Side-chain changes in a minibinder against a DUF7673 domain-containing protein

The surface this binder covers is a mostly helical face of a DUF7673 domain-containing protein from Betaproteobacteria. Leucines, phenylalanines and a tyrosine form a hydrophobic strip, with charged residues around its edges. The 78-residue minibinder lays two helices along it. All structures and binding outcomes here come from computation, not measurement.

Target sequence: MDRERTEAHRQLPAIRAAGVEALKRLLAVAQGNSGQCRYVAGFLLGLYNGDRFKVDLTDFRCLDRKIFLDCIAVLAMDYQPEKEVHCYFDDGGKIWEQLARDWNIPDYSLAKTGDQ

Starting binder: DKKEKKEKKFIKKLQDFFDQFVKLLKNGKLGKNDEDFEIESYLLEKMAEIALKNFKKDSKNYKIAKKIFKNLYKIKKS

Predicted complex (target, then binder):
């Protein structure tokens, strides 16, 4: 019996809507100046490109509960093939790359090239 | 397939987080009575549930999520 998949499919429009609103809130946090903003930026970058930007499990310890629950709402949405997270925003790719620079988030594609 | 590629990325994140969780427990850097245990186990549980509710039943990625969910349950009970 596939009752849970049927229920999940029925809830998908609501999950997407909640996920988009949570994503907007998280981006606003990531562009802020508080201590948890860096961890939110790291989370968003990990969704954007998980090979370049790694998220540590322990980063979630550092988030207010409201922000943590927003991360879960985005995860529920993000597994879907509709859009990548940055595609919900005009110039999203530039916004995400700026987050990486602003917070000096390690980019693991650069580590393989070594130094210069 | 675009959907399967997204599911593969999601399960890779889940597996990585679960491996980190187990390592922290094994190294003594996380105790089962810690608030951090609750936070991290809740995240893992929710990610596994997302996969079990939405991935094709008995697919490779579904089976990975199911194994993680079962292992997490055993850890929480022990």

At the start, the binder's first helix runs from Lys6, beside target Asp78 and Glu84, to Leu24, on target Thr58. The second runs back from Asp36, paired with target Arg61, to Asn54, on target Tyr79. Every mutation is in the binder, and each trial is made on and compared with the baseline, the best design so far.

Trial 1 combines Lys2Ser, Lys12Arg and Ile39Lys. This variant is predicted to bind the target far less tightly than the baseline. It has no reliable pose. In the baseline, Lys2 grazes target Pro81, Lys12 forms a salt bridge with target Asp51, and Ile39 rests on target Phe60 and Phe68. A charge against those two rings is a plausible cause, though the mutations are not tested separately.

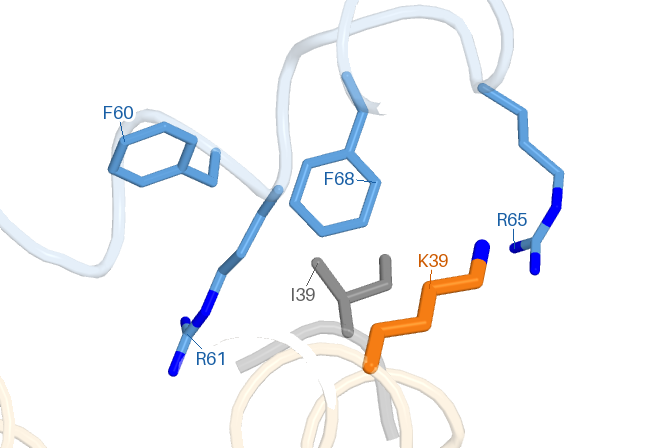
Ile39Lys overlaid on the earlier pose near target Phe60, Arg61 and Phe68, with the old side chain gray, the new one orange and target residues blue. Each close-up shows one of several predicted models, with close polar atoms joined by dashes; the description keeps to bonds found in a majority of the models.

Trial 2 pairs Lys13Leu with Ile39Leu. The variant's predicted affinity for the target increases. Leu39 keeps target Phe60 and Phe68 and adds Arg61, perhaps because leucine branches farther from the backbone. Lys13 lay against target Leu47, whereas Leu13 only brushes Leu47 and Leu75. Binder Lys9 gains a hydrogen bond to the target's Leu47 backbone. The credit cannot be divided, and both mutations enter the baseline.

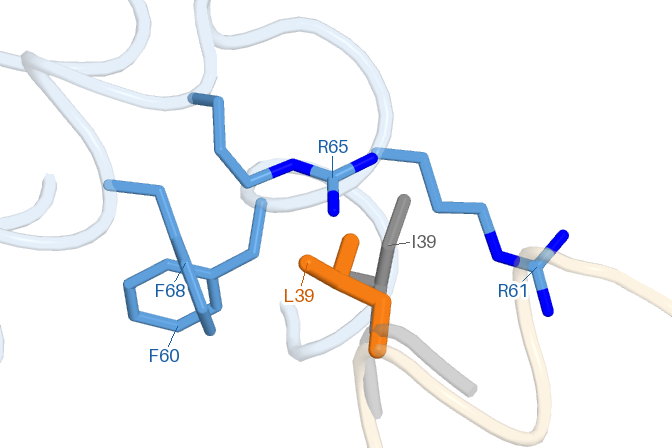
Ile39Leu beside target Phe60, Arg61 and Phe68.

Trial 3 introduces Gln20Leu and Lys53His. For binding to the target, the pair is predicted to be strongly detrimental. No dependable pose emerges. Lys53 has little contact with the target, but Gln20 hydrogen-bonds to the backbone of target Val55 and Leu57. Leucine cannot make those bonds, which makes it the likelier culprit.

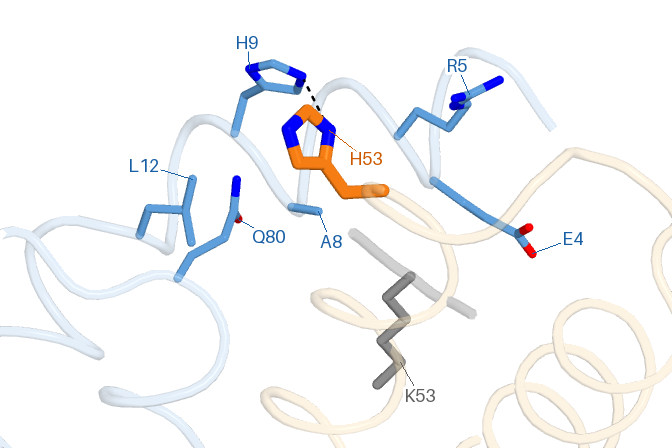
Lys53His near target Glu4, Arg5 and Ala8.

Trial 4 tests Lys6Tyr. Binding-wise, the variant is predicted to be severely impaired. Lys6 forms salt bridges with target Asp78 and Glu84, hydrogen-bonds to the Asp78 backbone and lies against Tyr79 and Gln80. Tyr6 instead sits on target Pro81 and Glu84, with a hydrogen bond to the latter. That seems poor compensation for losing a positive charge at this acidic patch.

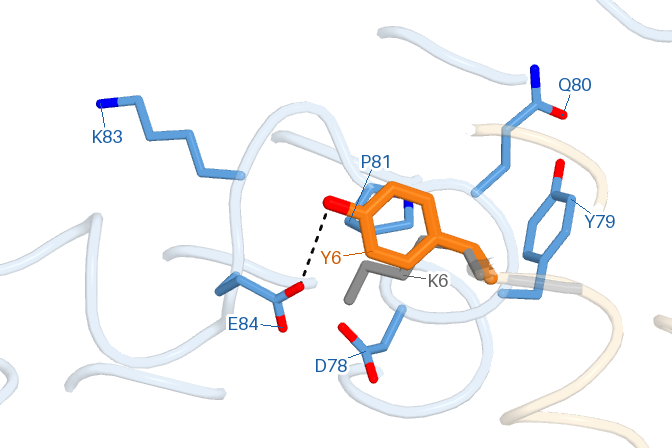
Lys6Tyr among target Asp78, Tyr79, Pro81 and Glu84.

Trial 5 tries Lys6Phe. Taken alone, this mutation is expected to leave binding far weaker than the baseline's. The model cannot place the binder with confidence. Phenylalanine offers neither a charge nor a hydroxyl, so it presumably replaces none of the lysine's bonds to target Asp78 and Glu84.

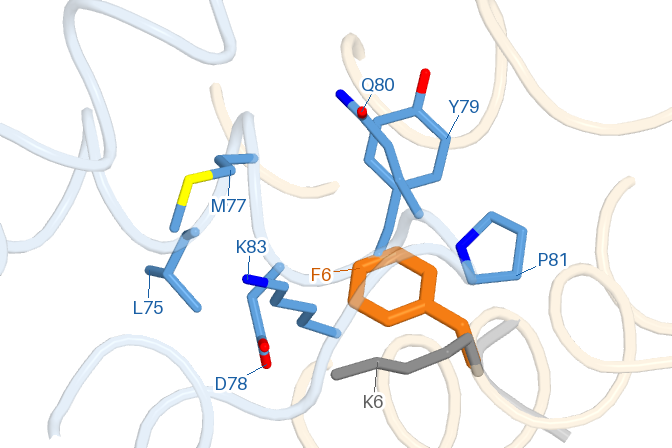
Lys6Phe overlaid on the earlier pose near target Asp78, Tyr79 and Pro81.

Trial 6 makes Met47His. The variant's computed affinity falls sharply. Its pose is uncertain. Met47 rests on target Leu75, and a rigid, polar ring probably suits that hydrophobic spot less well than a flexible, nonpolar chain.

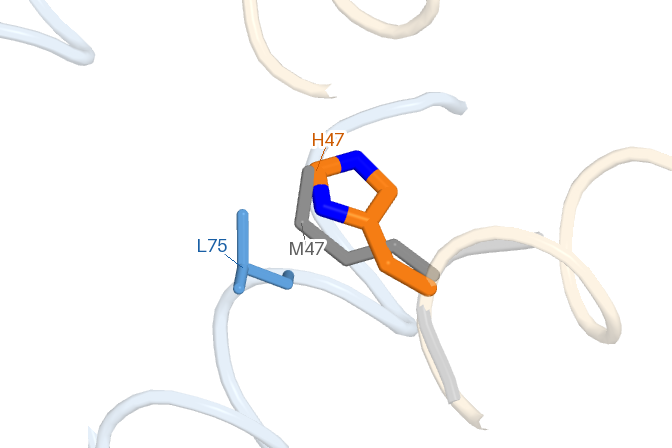
Met47His overlaid on the earlier pose beside target Leu75.

Trial 7 brings together Lys6Val, Gln20Glu and Leu30Tyr. For binding, the set is expected to be very harmful. There is no trustworthy pose. Valine cannot form the salt bridges of Lys6, and glutamate lacks the amide with which Gln20 can donate a hydrogen bond to the target backbone. Leu30 only skims target Arg61. Either of the first two changes could account for the result.

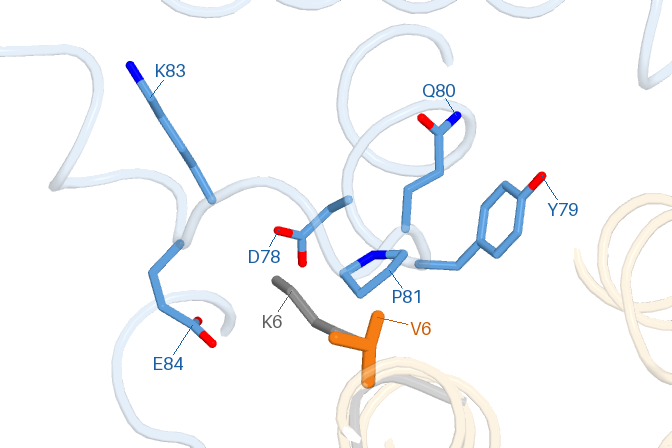
Lys6Val overlaid on the earlier pose near target Asp78 and Glu84.

Trial 8 combines Leu39Ile and Asn54Phe. Binding-wise, the variant is modelled as heavily impaired. It does not settle into a credible pose. The pair reverses the change that brought position 39 to target Arg61 and removes the hydrogen bond from Asn54 to target Tyr79. The starting design holds a pose with Ile39, so that residue is not a sufficient explanation.

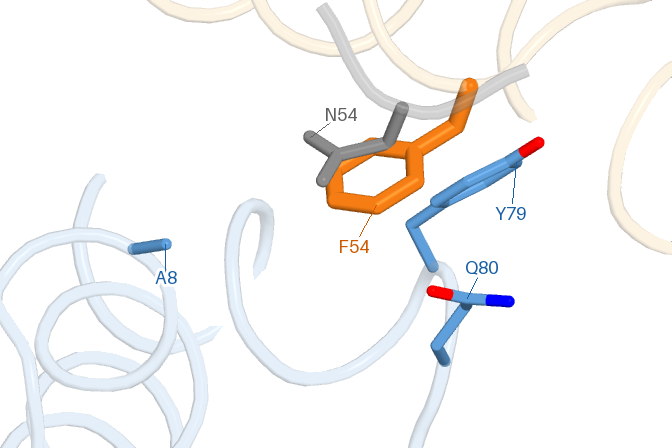
Asn54Phe near target Ala8, Tyr79 and Gln80.

Trial 9 pairs Glu40Ile with Ile50Met. This variant is predicted to bind much less tightly than the baseline. Ile40 touches target Leu57 and Arg61 but lacks the glutamate's salt bridge to Arg61. Met50 trades target Tyr79 for Leu75 while keeping Ala76. Binder Phe21, Leu39 and Tyr42 also lose contact with target Leu57, Arg61 and Ile72, respectively, suggesting a looser fit overall.

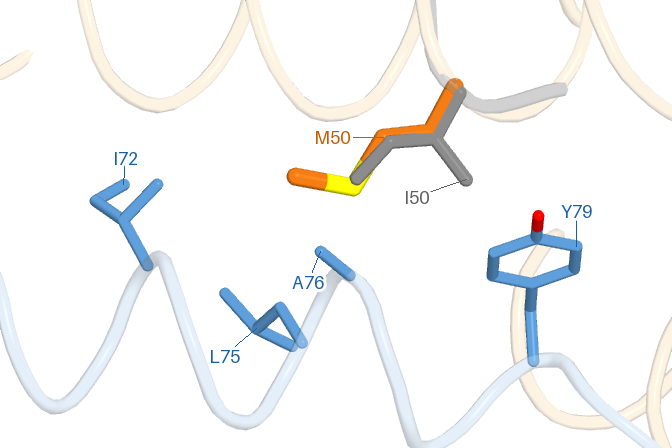
Ile50Met near target Leu75, Ala76 and Tyr79.

Trial 10 tests Lys9Tyr. Predicted affinity for the target drops steeply. The binder's placement becomes unreliable. Lys9 hydrogen-bonds to the backbone of target Leu47 and forms a salt bridge with Glu84, so the acidic patch again appears to miss a positive partner.

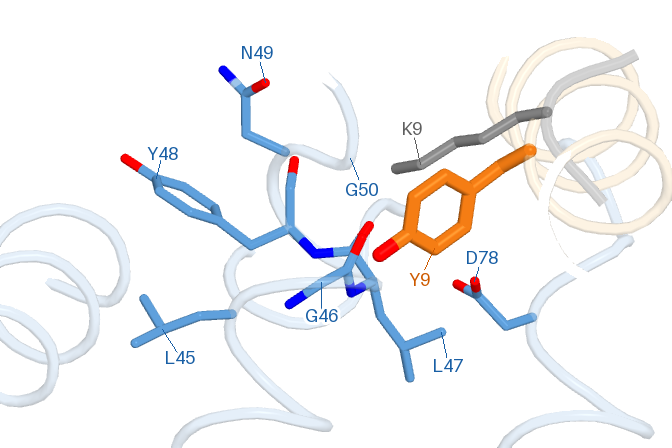
Lys9Tyr overlaid on the earlier pose near target Leu47, Tyr48 and Asp78.

Trial 11 makes Glu40Tyr. For binding to the target, it is predicted to be beneficial. The salt bridge to target Arg61 goes, but the ring lies across Leu57, Thr58 and Arg61, and binder Lys6 gains packing against target Glu84. A broad aromatic face can cover both a leucine and an arginine, which apparently outweighs the lost charge pair. Tyr40 joins the baseline.

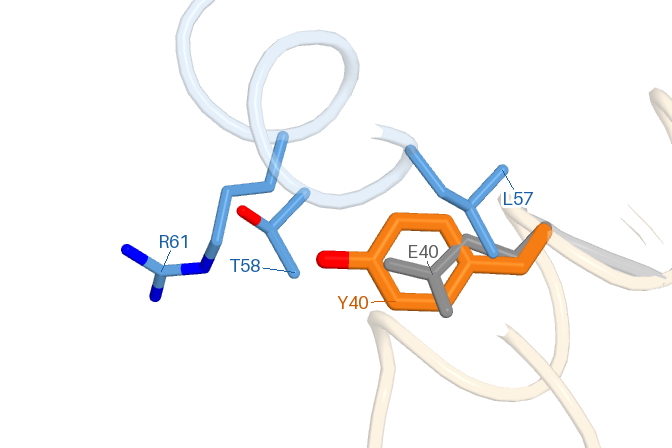
Glu40Tyr against target Leu57, Thr58 and Arg61.

Trial 12 tries Ile50Leu. Binding-wise, the variant is predicted to be impaired. Leu50 keeps target Ala76 but loses Tyr79, and binder Tyr42 comes off target Ile72. Both losses also accompany Met50 in trial 9, so isoleucine's shape seems to matter beyond its hydrophobicity.

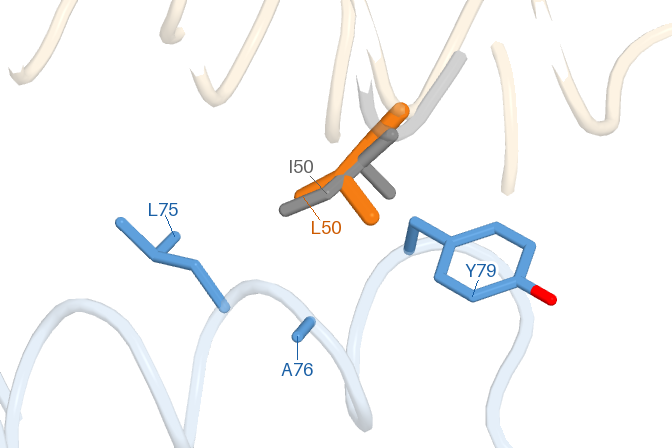
Ile50Leu near target Leu75, Ala76 and Tyr79.

Trial 13 tests Phe10Tyr. Taken alone, it is expected to leave binding about as tight as the baseline's. Both rings rest on target Leu75 and Tyr79, and the added hydroxyl finds no bonding partner on the target. The baseline keeps Phe10.

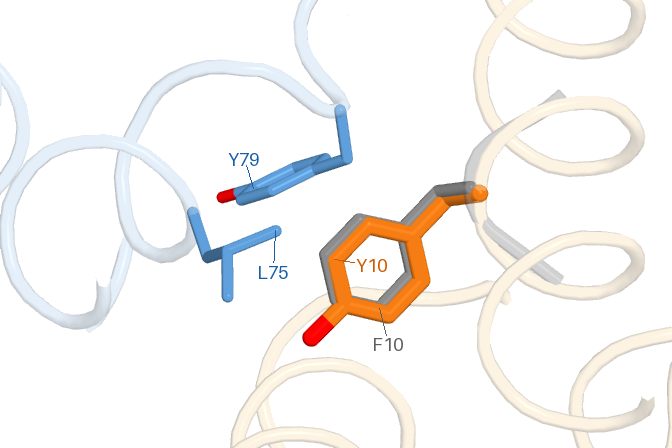
Phe10Tyr beside target Leu75 and Tyr79.

Trial 14 makes Asn54Phe by itself. Predicted affinity is roughly maintained. Phe54 gives up the hydrogen bond to target Tyr79 but still touches it, and reaches Ala8, His9, Leu12 and Ile15. Binder Lys53 meets target Ala8, and binder Lys57 pairs with target Asp2. The new contacts may just offset the lost bond, and Asn54 stays. Phe54 is thus tolerated on this baseline, unlike its pairing with Ile39 in trial 8.

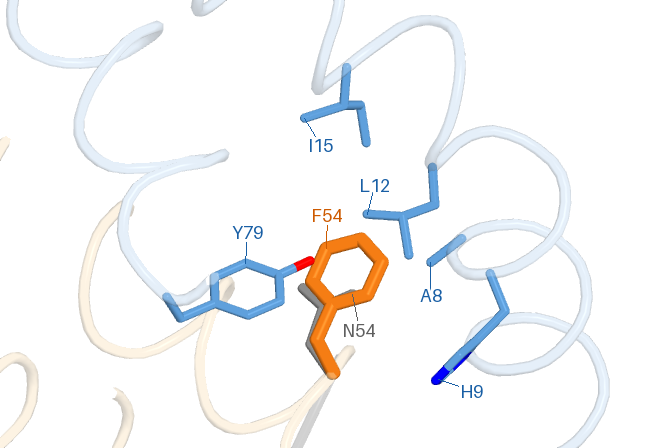
Asn54Phe among target Ala8, His9, Leu12, Ile15 and Tyr79.

Trial 15 combines Leu43Ile and Phe55Trp. For binding, the pair is computed to be strongly detrimental. Ile43 adds target Ile72 and Leu75 to Phe60 and Phe68, and binder Leu13 reaches target Val55. However, Trp55 scarcely meets target Tyr79, on which Phe55 rested. Binder Lys6 slips off target Tyr79 and Gln80, and binder Tyr40 off target Arg61. Either mutation may be shifting the binder at the expense of both ends of the interface.

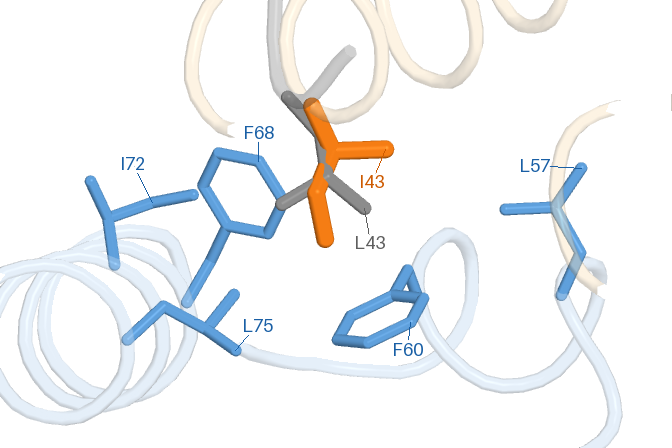
Leu43Ile near target Phe60, Phe68, Ile72 and Leu75.

Trial 16 pairs Lys6Tyr with Asn54Phe. Binding-wise, the variant is expected to be impaired. Tyr6 again sits on target Pro81 and hydrogen-bonds to Glu84, leaving Asp78, while Phe54 spreads onto target Ala8, His9 and Ile15. Binder Lys9 loses a hydrogen bond to the target's Tyr48 backbone. Since Phe54 alone is predicted to be neutral, the cost probably comes from position 6.

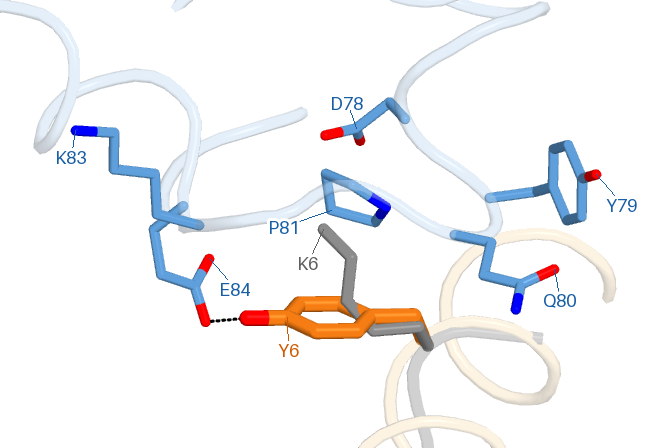
Lys6Tyr near target Asp78, Pro81 and Glu84.

Trial 17 combines Lys6Tyr, Lys9Arg and Phe55Gln. This variant is predicted to bind more tightly than the baseline. Tyr6 lies on target Pro81 and Glu84. Arg9 gives up the lysine's bonds to the backbone of target Leu47 and Tyr48, but forms salt bridges with both Asp78 and Glu84. Gln55 stays on target Tyr79 and hydrogen-bonds to it, as binder Asn54 ceases to. Binder Lys5 pairs with target Glu84, binder Glu7 reaches target Tyr79 and Gln80, and binder Lys46 leaves target Ile72.

Arg9 plausibly takes over the charge pairing of Lys6, which would explain why Tyr6 is acceptable here. No variant isolates the source of the gain, and all three mutations enter the baseline.

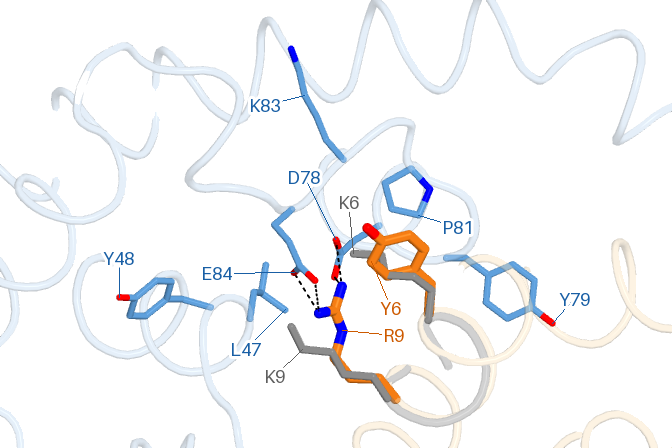
Lys6Tyr and Lys9Arg near target Asp78, Pro81 and Glu84.

Trial 18 tests Glu7Met. The variant's modelled affinity holds about steady. Met7 lies against target Tyr79 and Gln80 without the glutamate's hydrogen bond to Gln80, but binder Asn54 now supplies one. The exchange looks even, and Glu7 remains.

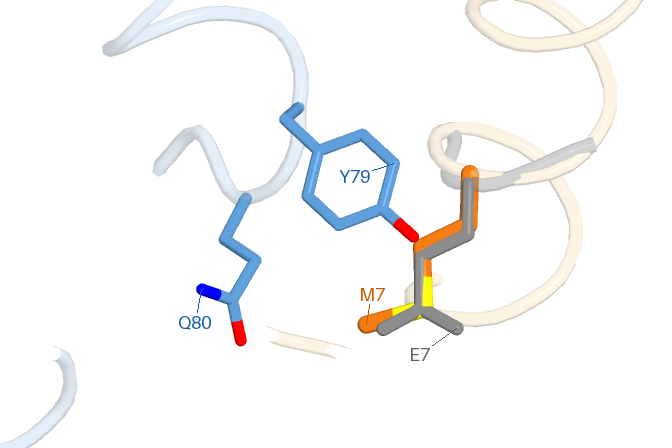
Glu7Met beside target Tyr79 and Gln80.

Trial 19 introduces Lys53Tyr, Asn54Leu and Gln55Ser. For binding, the set is predicted to be about neutral. Tyr53 rests on target Glu4 and Arg5, which Lys53 only grazed. Leu54 adds target Ala8 and His9 and a backbone hydrogen bond to Gln80. Ser55 keeps the bond to target Tyr79, though not the packing, and bonds to Arg5 through its backbone. The contacts do not explain why this wider coverage brings no gain, and the baseline stands.

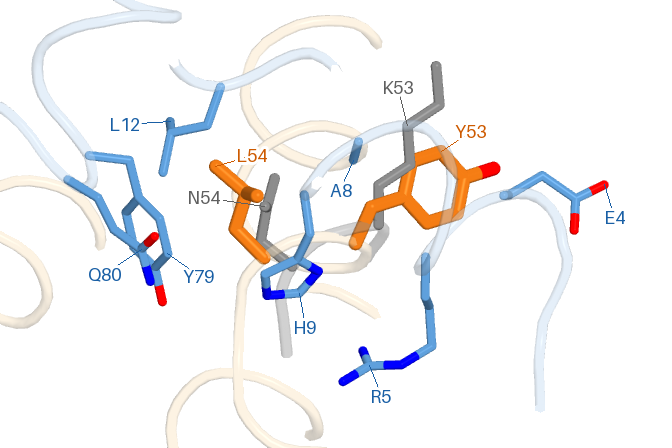
Asn54Leu and Lys53Tyr near target Glu4, Arg5, Ala8, His9 and Tyr79.

The best design is the trial 17 variant, carrying Lys6Tyr, Lys9Arg, Lys13Leu, Ile39Leu, Glu40Tyr and Phe55Gln. It is predicted to bind far better than the starting design, with a confidently modelled interface.

Final binder: DKKEKYEKRFIKLLQDFFDQFVKLLKNGKLGKNDEDFELYSYLLEKMAEIALKNQKKDSKNYKIAKKIFKNLYKIKKS

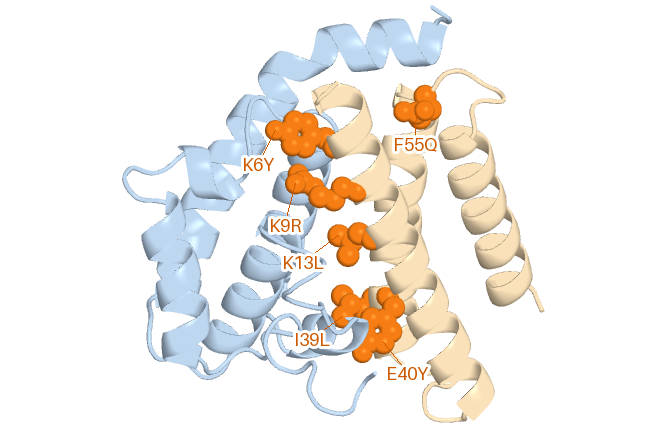
The final complex, with the target pale blue, the binder pale orange and side chains that differ from the start as orange spheres.

The predictions favor a binder that covers the target's hydrophobic strip with well-fitted nonpolar side chains: Phe17, Leu39 and Leu43 around target Phe60, Met47 on Leu75, Ile50 on Ala76 and Tyr79, and phenylalanine or tyrosine at position 10. At one end, they favor an aromatic residue at position 40 over target Leu57, Thr58 and Arg61, and retaining Gln20 for the nearby backbone. At the other, they favor a positive side chain that reaches both target Asp78 and Glu84, either Lys6 or Arg9, and a hydrogen bond to target Tyr79 from position 54 or 55.

They argue against removing that positive charge without a replacement, putting polar or charged residues on the strip, and assuming that one hydrophobic shape can stand in for another, especially at position 50. Extra contact with the target's N-terminal helix from positions 53 to 55 can be tolerated but brings no predicted advantage.